An exposed phenylalanine, followed by three prolines, marks the binding site on the target, a fimbrial protein from Serratia. The binder is a nanobody, and both chains are numbered sequentially, without an antibody scheme. Every binding effect described here is a prediction drawn from computed structures, not a measurement.

Target sequence: MTAKTVFLAMLLGMMAAPVQPTQAVQVNFQGGLVEALPCTINNGDPIEVDFGDNLVIRNLDGVRYRKPVPYQIDCSAAGSVRMSIQGTATRFDGAAIQSSIAGLGIHMSLGNDNPFYLNSFASQVTAQFPPPIMAVPVADPAQPPSPGSFTARATLLAEYQ

Starting nanobody: QLQLQESGPGLVKPSETLSLTCTVSGGSVSDIDSSWGWIRQPPGKGLEWIGHILDGEITFYNPSLENRVTISVDTSKNQFSLKLSSVTAADTAVYYCARPTWDPRTGEFFYYRGQGTLVTVSS

Co-folded model of the target and the binder:
């Protein structure tokens, strides 16, 4: 019954339009089609995590230097979202971003401390509770890294499912 | 059954600190791999994530609020709390505490939340 009130607002209720044989009435159909807007992370700003200058190589045990990755998701509409971290994984850990130093990666976890494997999707995310992302430098047990400064880069994306 | 209850003042003056507490029953704030969080809904707007705390220590804050937000746990009272400093009228909202769960391996995401408490920032 709600559709009738809309058409009445469009003057379809003018039944006294006086034409003979003027039983024809104008029928108007209208509507809007929209495309879902994408999600954004951090309003498009890069996310920066700094582990500092004093990481000790023998302490790269996947626990010691853990840091939270701060981010927010802004999606224009309600719905299920999936997330992915895209980049080059290390050879020794598929959830670790390869750094500028051989044998050193940045292990990523999502939610309740689950590995966040690169180039895979985590599903059923909602923007109102972004899952926690943790990052921790890790060393290849077979080929420990050499001393030095390091960088690592990856892309965090979110999209509707 | 897990239940969450917000408590705290409903009126806060501008420039002061908003302070809320969530009392947990039917569960423990110190459970392993537990996360406890705060969200808010300003009048006539969508839900906004404030932050959460994992394992009672590791905080994740909305970057737009991180300079003003502190979330902490009191295990002796089975409570967690929110402090939001330097409030303005823009911080007027219904505030909810929540227990979110993320499990990307099973594809499950859900949360329990409290009934919400309105906090008004006004002179």
């Amino acid at each position: 019954m709600t559709a009738k009130t809309v058409f009445l607002a469009m003057l379809l209720g003018m039944m006294a339009a006086p034409v003979q044989p003027t039983q024809a009435v104008q029928v108007n159909f209208q509507g809007g089609l929209v495309e879902a807007l994408p999600c954004t992370i951090n309003n498009g700003d890069p996310i920066e995590v700094d582990f500092g200058d004093n990481l000790v190589i023998r302490n790269l045990d996947g626990v010691r230097y853990r840091k939270p990755v701060p981010y927010q998701i802004d999606c224009s509409a309600a719905g299920s979202v999936r997330m992915s971290i895209q980049g080059t994984a290390t050879r020794f850990d598929g959830a670790a971003i390869q750094s500028s130093i051989a044998g050193l990666g940045i292990h990523m976890s999502l939610g309740n401390d689950n590995p966040f494997y690169l180039n895979s999707f985590a599903s059923q995310v909602t923007a109102q509770f972004p899952p926690p992302i943790m990052a921790v430098p890790v060393a290849d047990p077979a080929q420990p890294p050499s001393p030095g400064s390091f960088t690592a880069r990856a892309t965090l994306l979110a999209e509707y499912q | 059954q897990l239940q969450l209850q917000e408590s705290g003042p409903g009126l806060v003056k501008p420039s002061e600190t908003l302070s809320l507490t969530c009392t947990v029953s039917g569960g423990s704030v110190s459970d392993i791999d537990s996360s406890w969080g705060w969200i808010r809904q300003p009048p006539g707007k969508g839900l906004e994530w404030i932050g959460h705390i994992l394992d009672g220590e590791i905080t994740f804050y909305n970057p737009s609020l991180e300079n003003r937000v502190t979330i902490s746990v009191d295990t002796s009272k089975n409570q967690f709390s929110l402090k939001l400093s330097s409030v303005t009228a823009a911080d007027t909202a219904v505030y909810y505490c929540a227990r979110p769960t993320w499990d990307p391996r099973t594809g499950e995401f859900f949360y329990y939340r409290g009934q919400g408490t309105l906090v008004t920032v006004s002179s």

At the outset, binder residues Ile39, Trp49, Ala98, Pro100, Phe109 and Tyr111 surround that phenylalanine, Phe129, while CDR2 lies against target Pro68, Pro132 and Met134. Each design swaps binder residues in the best sequence so far, called the parent sequence.

## Design 1: Leu54→Tyr + Tyr61→Leu

In CDR2, Leu54 only grazes target Arg66, and Tyr61 has no lasting contact. Given these swaps, the design is expected to fall far short of the parent sequence in binding. It cannot be placed reliably on the target, a result that the sparse original contacts do not explain.

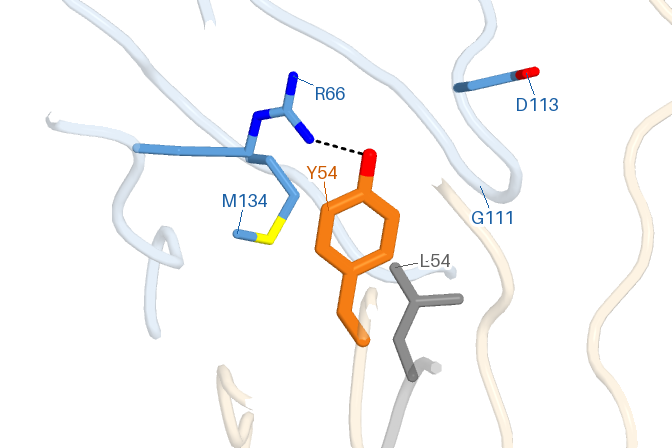
Leu54→Tyr is shown with the old side chain in gray, the new one in orange, and target Arg66, Gly111, Asp113 and Met134 in blue. The close-ups each come from a single predicted structure, whose polar contacts are dashed; the description keeps to bonds found in a majority of the models.

## Design 2: Tyr61→Phe + Trp102→Pro

Unlike Tyr61, Trp102 of CDR3 is closely engaged, lying against target Gly111 and Pro130 to Pro132 and hydrogen bonding to the Phe129 backbone. If both swaps go ahead, the parent sequence is predicted to remain much the better binder. No dependable complex emerges. Proline removes the indole and constrains the loop, a plausible cause, although the two swaps are not separated.

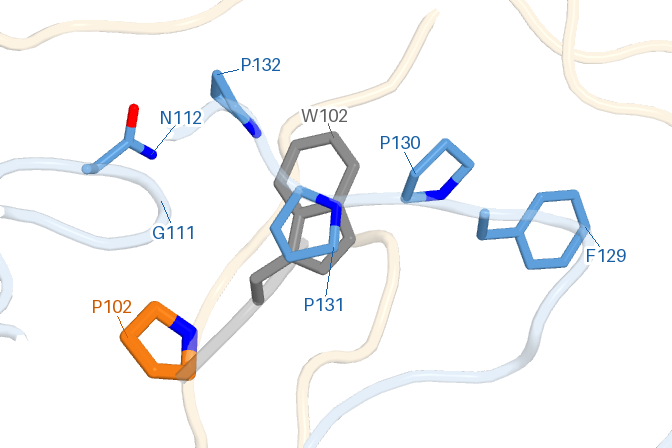
Trp102→Pro is shown with target Gly111, Asn112 and Phe129 to Pro132.

## Design 3: Glu108→Asn + Phe109→His

Further along CDR3, Glu108 brushes target Gln124, and Phe109 rests on Gln124 and Phe129. Should the binder carry both swaps, its predicted affinity falls sharply. The binding mode becomes uncertain. The more polar histidine may be a poor substitute for a phenyl ring, though Asn108 could contribute.

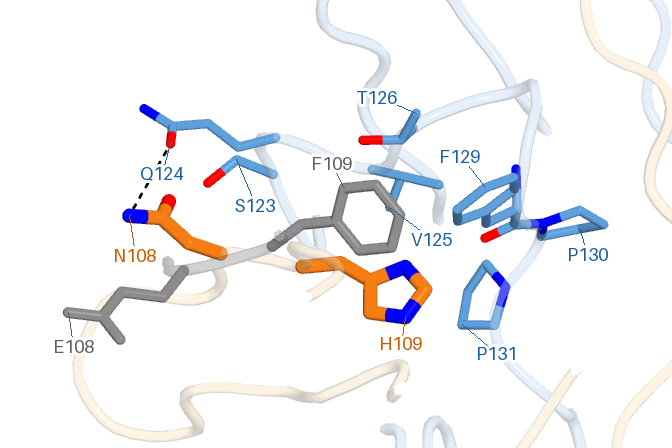
Glu108→Asn + Phe109→His is shown with target Ser123 to Thr126 and Phe129 to Pro131.

## Design 4: Trp102→Tyr

This swap alone replaces the tryptophan lying on target Gly111 and the proline run. Relative to the parent sequence, it makes the nanobody a better predicted binder. Tyr102 settles against target Leu110, Phe116 and Ala122, and its backbone hydrogen bonds to Asn114. Binder Pro100 now reaches target Pro132, and binder Pro104 reaches target Pro115 and Tyr117. The smaller aromatic ring seems to let CDR3 reseat itself, and Tyr102 is carried forward.

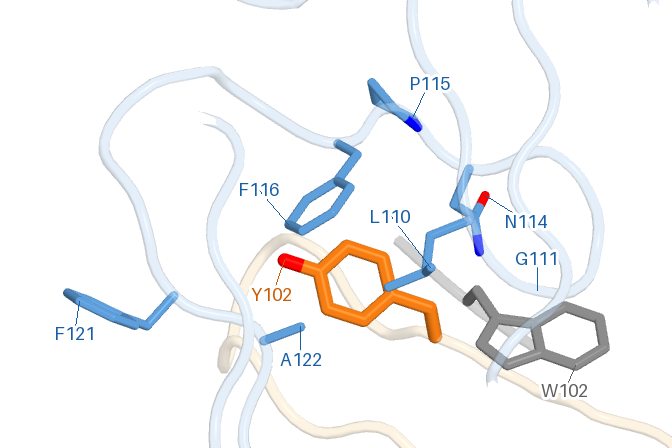
Trp102→Tyr is shown with target Leu110, Asn114, Phe116 and Ala122, the old binder laid onto the new pose.

## Design 5: Ile32→Arg

Ile32, in CDR1, makes no consistent contact with the target. If arginine is placed there, predicted binding stays about flat. Arg32 sits near target Arg66, where like charges repel. Elsewhere, binder His52 gains a hydrogen bond to the backbone of target Pro130, and binder Tyr102 trades packing against target Phe116 for Asn114. These effects may cancel, and the parent sequence stands.

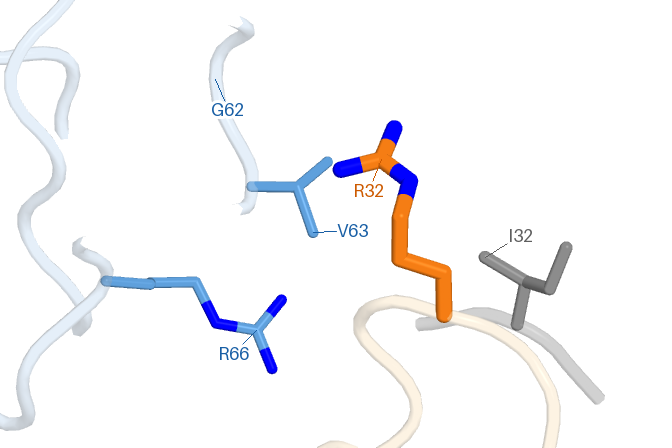
Ile32→Arg is shown with target Gly62, Val63 and Arg66.

## Design 6: Phe109→Glu

In the current parent sequence, Phe109 lies against target Val125 and Pro131 and pairs backbone to backbone with Ser123. Given glutamate here, the design is expected to bind far less well. No credible pose is found. This single swap suggests that the nonpolar patch needs a hydrophobic partner and cannot repay the cost of stripping water from a carboxylate.

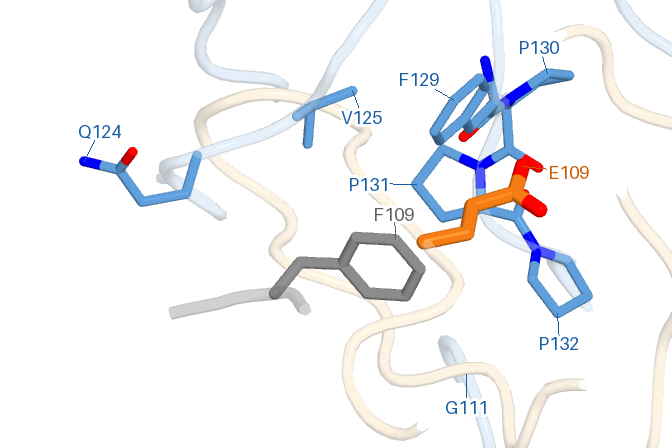
Phe109→Glu is laid onto the earlier design's pose, with target Gln124, Val125, Phe129 and Pro131.

## Design 7: Pro104→Met

Pro104 of CDR3 touches target Asn114, Pro115 and Tyr117. If the swap goes ahead, the parent sequence is expected to be roughly matched as a binder. Met104 keeps the contacts with Asn114 and Pro115 but not Tyr117, while binder Glu108 gains target Gln124. The proline ring therefore seems dispensable, but the swap is not retained.

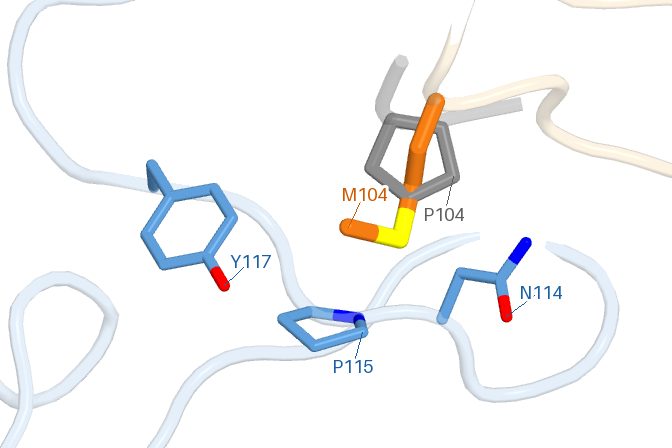
Pro104→Met is shown with target Asn114, Pro115 and Tyr117.

## Design 8: Gly56→Ile + Pro100→Leu

Gly56 of CDR2 has no stable contact, and Pro100 of CDR3 rests on target Pro132. Relative to the parent sequence, the pair makes a far better predicted binder. Leu100 meets target Phe129, whereas Ile56 remains unengaged. Binder Leu54 shifts from target Met134 to Gly111, and binder Trp49 leaves target Phe129. A branched aliphatic chain against the phenyl ring is the likelier source of the gain, though neither swap is tested alone. Both are carried forward.

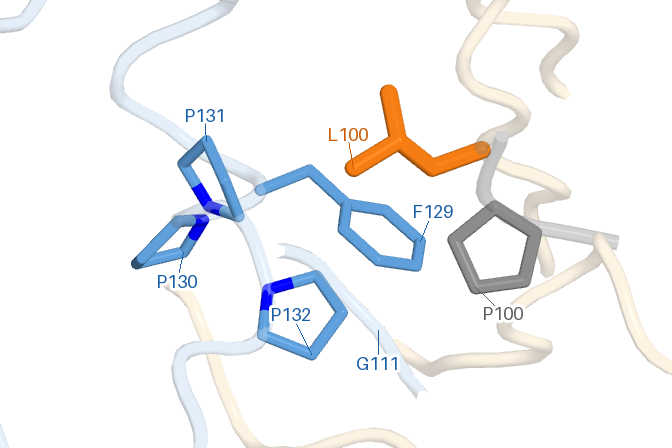
Pro100→Leu is shown with target Gly111 and Phe129 to Pro132.

## Design 9: Ser35→Thr

Ser35 of CDR1 sits directly against target Phe129. Should the binder carry threonine instead, its modelled affinity falls steeply. Thr35 contacts target Pro132 in place of Phe129, and binder Tyr102 and Pro104 lose target Leu110 and Asn114, respectively. The pocket apparently cannot take even an extra methyl group without shifting the interface.

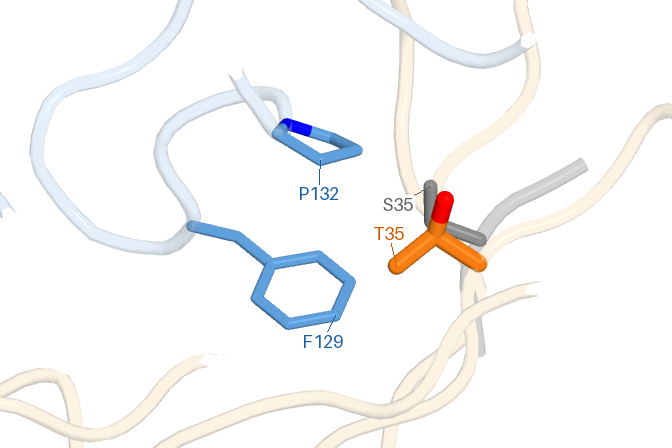
Ser35→Thr is shown with target Phe129 and Pro132.

## Design 10: Leu54→Arg + Tyr102→Phe

Leu54 now lies on target Gly111 and Pro132, and Tyr102 on target Leu110 and Asn114. If both swaps are applied, computed binding goes down markedly. The complex has no well-defined arrangement. A charge on a nonpolar surface, the loss of the tyrosine hydroxyl, or both could be responsible.

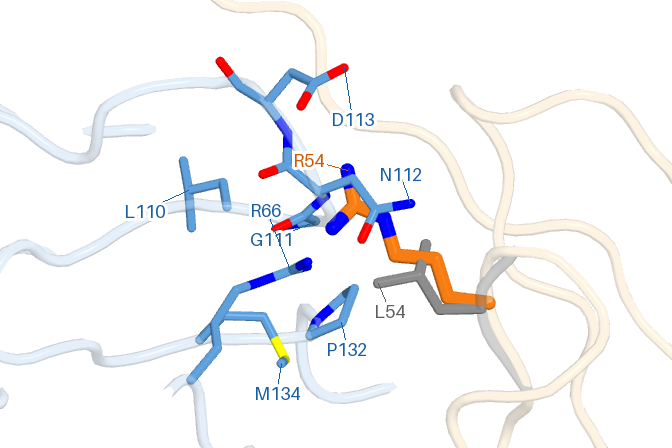
Leu54→Arg is laid onto the earlier design's pose, with target Arg66, Gly111, Pro132 and Met134.

## Design 11: Tyr102→Val

Here only Tyr102, the partner of target Leu110 and Asn114, is changed. Given valine, the design is expected to trail the parent sequence in binding by a wide margin. It finds no convincing position on the target. A short, β-branched side chain probably cannot span the surface that the tyrosine ring covers.

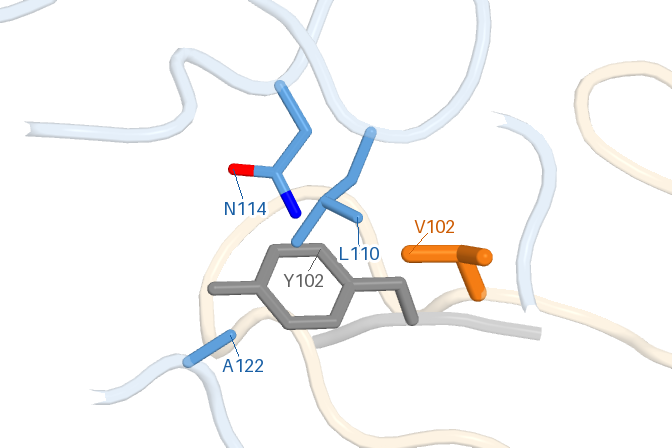
Tyr102→Val is shown with target Leu110, Asn114 and Ala122.

## Design 12: Gly37→Met

Gly37, at the end of CDR1, makes only glancing contact with target Phe129. If the swap goes ahead, the parent sequence is predicted to be by far the better binder. Met37 does reach Phe129, but binder His52 loses that ring, and binder Leu47 and Trp49 lose target Gln128. Methionine probably fills space that the target loop needs, so its new contact comes at the expense of the surrounding fit.

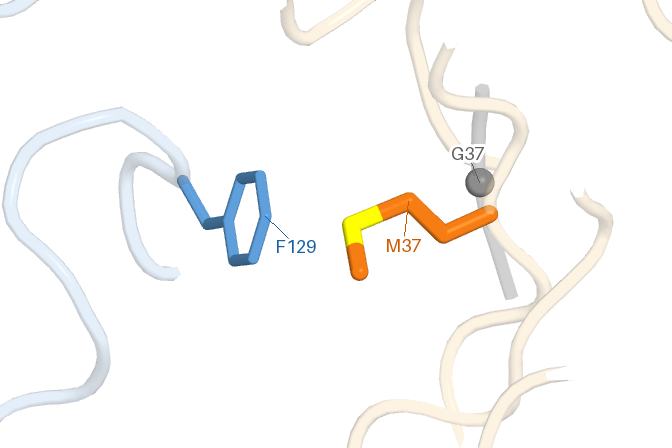
Gly37→Met is shown with target Phe129.

## Design 13: Leu54→Tyr + Tyr111→Phe

Leu54 touches target Gly111 and Pro132, while Tyr111 of CDR3 touches target Thr126 and Phe129. Should the binder carry both swaps, its affinity is expected to fall. Phe111 keeps the same partners, but Tyr54 moves to target Asn112, which also gains a hydrogen bond from the backbone of binder Ile32. The lost leucine packing is the more likely cause, although the missing hydroxyl at position 111 cannot be excluded.

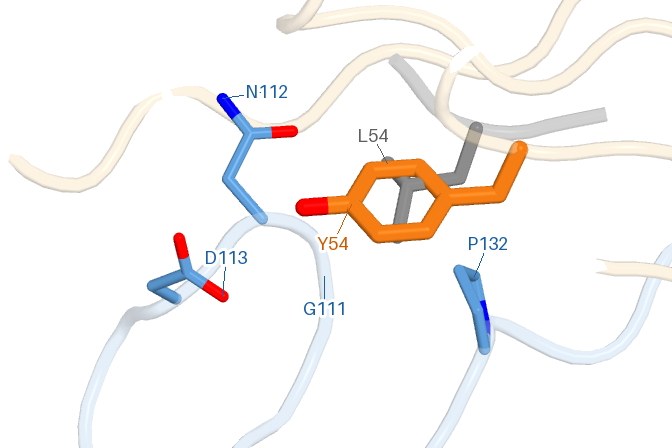
Leu54→Tyr is shown with target Gly111, Asn112, Asp113 and Pro132.

## Design 14: Phe60→Met

Phe60 of CDR2 covers target Pro68, Pro132, Ile133 and Met134. Relative to the parent sequence, methionine makes the nanobody a much poorer predicted binder. No trustworthy pose remains. Since methionine is also nonpolar, this patch seems to need the broad, rigid face of a ring, which stacks well against prolines.

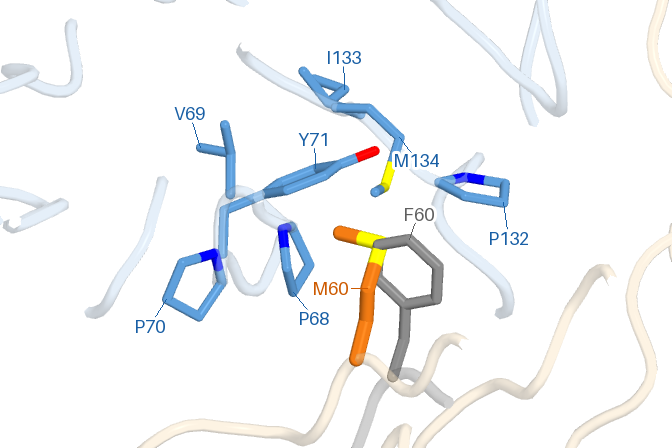
Phe60→Met is shown with target Pro68 to Tyr71 and Pro132 to Met134.

## Design 15: Asp55→Leu

Asp55 of CDR2 lies against target Asn112 and hydrogen bonds to it. If leucine is introduced, modelled binding goes down. Leu55 still touches Asn112, but its side chain cannot hydrogen bond to the amide, which probably accounts for the decline.

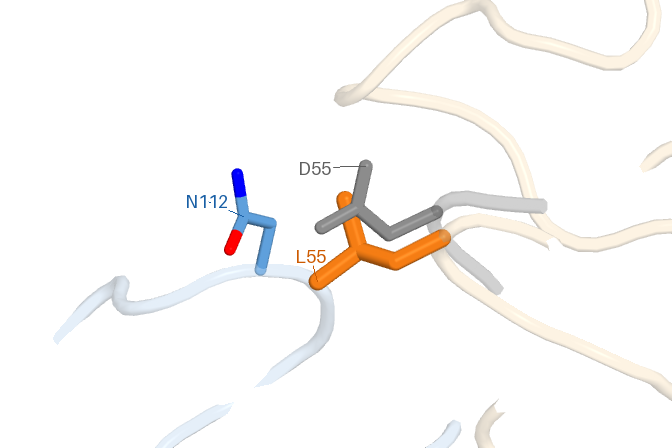
Asp55→Leu is shown with target Asn112.

## Design 16: Ile32→Arg + Ile56→Gly

Ile32 now skims target Asn112 and Asp113, while Ile56 still lacks a regular partner. Given these swaps, the design is expected to surpass the parent sequence in binding. Arg32 forms a salt bridge with target Asp113, and binder Asp33 hydrogen bonds to that residue's backbone. Binder Leu54 regains target Met134, and the restored Gly56 stays unengaged.

In Design 5 the same arginine lies near a positive charge and brings no gain, so its value appears to depend on how the binder sits. A contribution from Gly56 remains possible, and both swaps are carried forward.

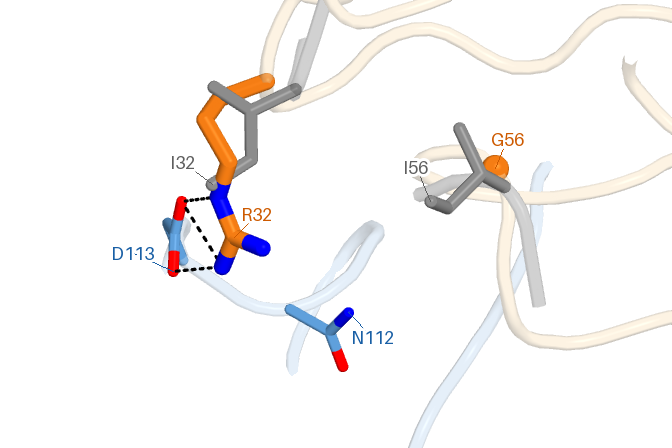
Ile32→Arg + Ile56→Gly is shown with target Asn112 and Asp113.

## Design 17: Ser35→Tyr + Leu54→Trp

Ser35 abuts target Phe129, and Leu54 rests on target Gly111, Pro132 and Met134. If both swaps go ahead, the parent sequence is expected to remain much the stronger binder. Tyr35 turns to target Gly111 and Pro132, hydrogen bonding to the glycine backbone, and Trp54 lies on target Arg66 and Met134. Binder Asp33 loses its contacts with target Asp113. The larger rings seem to displace the existing fit, though their separate effects are unknown.

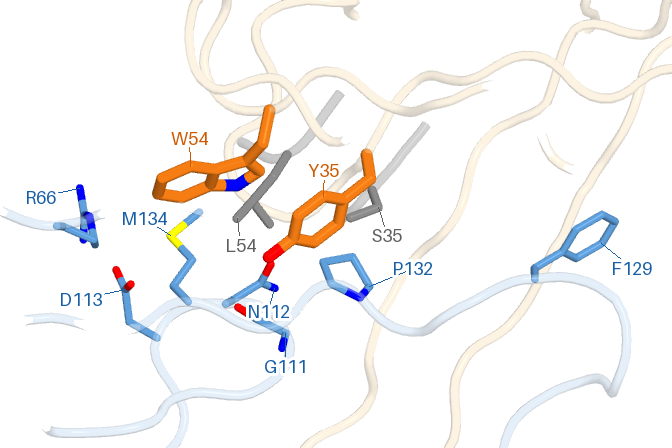
Ser35→Tyr + Leu54→Trp is shown with target Arg66, Gly111, Asp113, Phe129, Pro132 and Met134.

## What the target asks of a binder

Design 16 is the best overall and is predicted to bind far better than the starting nanobody, from which it differs by Ile32→Arg + Pro100→Leu + Trp102→Tyr.

Final sequence: QLQLQESGPGLVKPSETLSLTCTVSGGSVSDRDSSWGWIRQPPGKGLEWIGHILDGEITFYNPSLENRVTISVDTSKNQFSLKLSSVTAADTAVYYCARLTYDPRTGEFFYYRGQGTLVTVSS

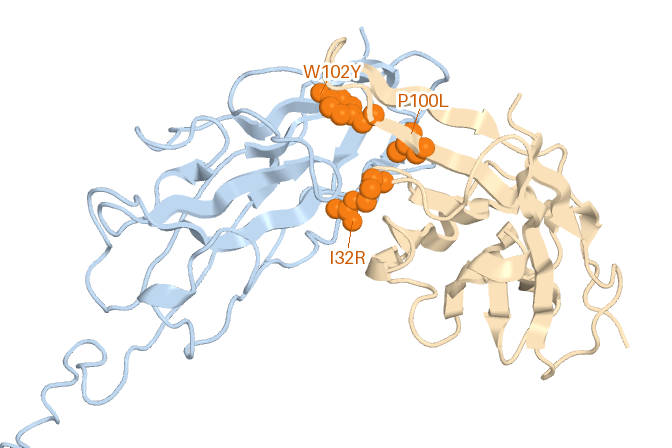
The whole final complex is shown with the target in pale blue, the binder in pale orange, and the side chains that differ from the start as orange spheres.

The predictions favor a largely hydrophobic pocket for target Phe129, lined by binder Ile39, His52, Ala98, Leu100 and Tyr111, with Ser35 and Gly37 kept small to leave room. Framework residues Leu47 and Trp49 support the neighbouring target Gln128.

Around this pocket they favor aromatic rings at three binder positions: Phe60 on the target's Pro68, Pro132 and Met134 patch, Phe109 on target Val125 and Pro131, and Tyr102 on target Leu110 and Asn114. Leucine appears to suit binder position 54, although its replacements all come paired with other swaps. At the polar rim, the preferred binder offers a hydrogen bond from Asp55 to target Asn112, a positive charge at position 32 if it can reach target Asp113, and CDR3 backbone pairing with target Ser123. Binder position 104 accepts either proline or methionine.

The predictions argue against added bulk at binder positions 35 and 37, a negative charge at 109, a nonpolar side chain at 55, and loss of the aromatic ring at 60 or 102, where the latter position also prefers tyrosine to the larger tryptophan.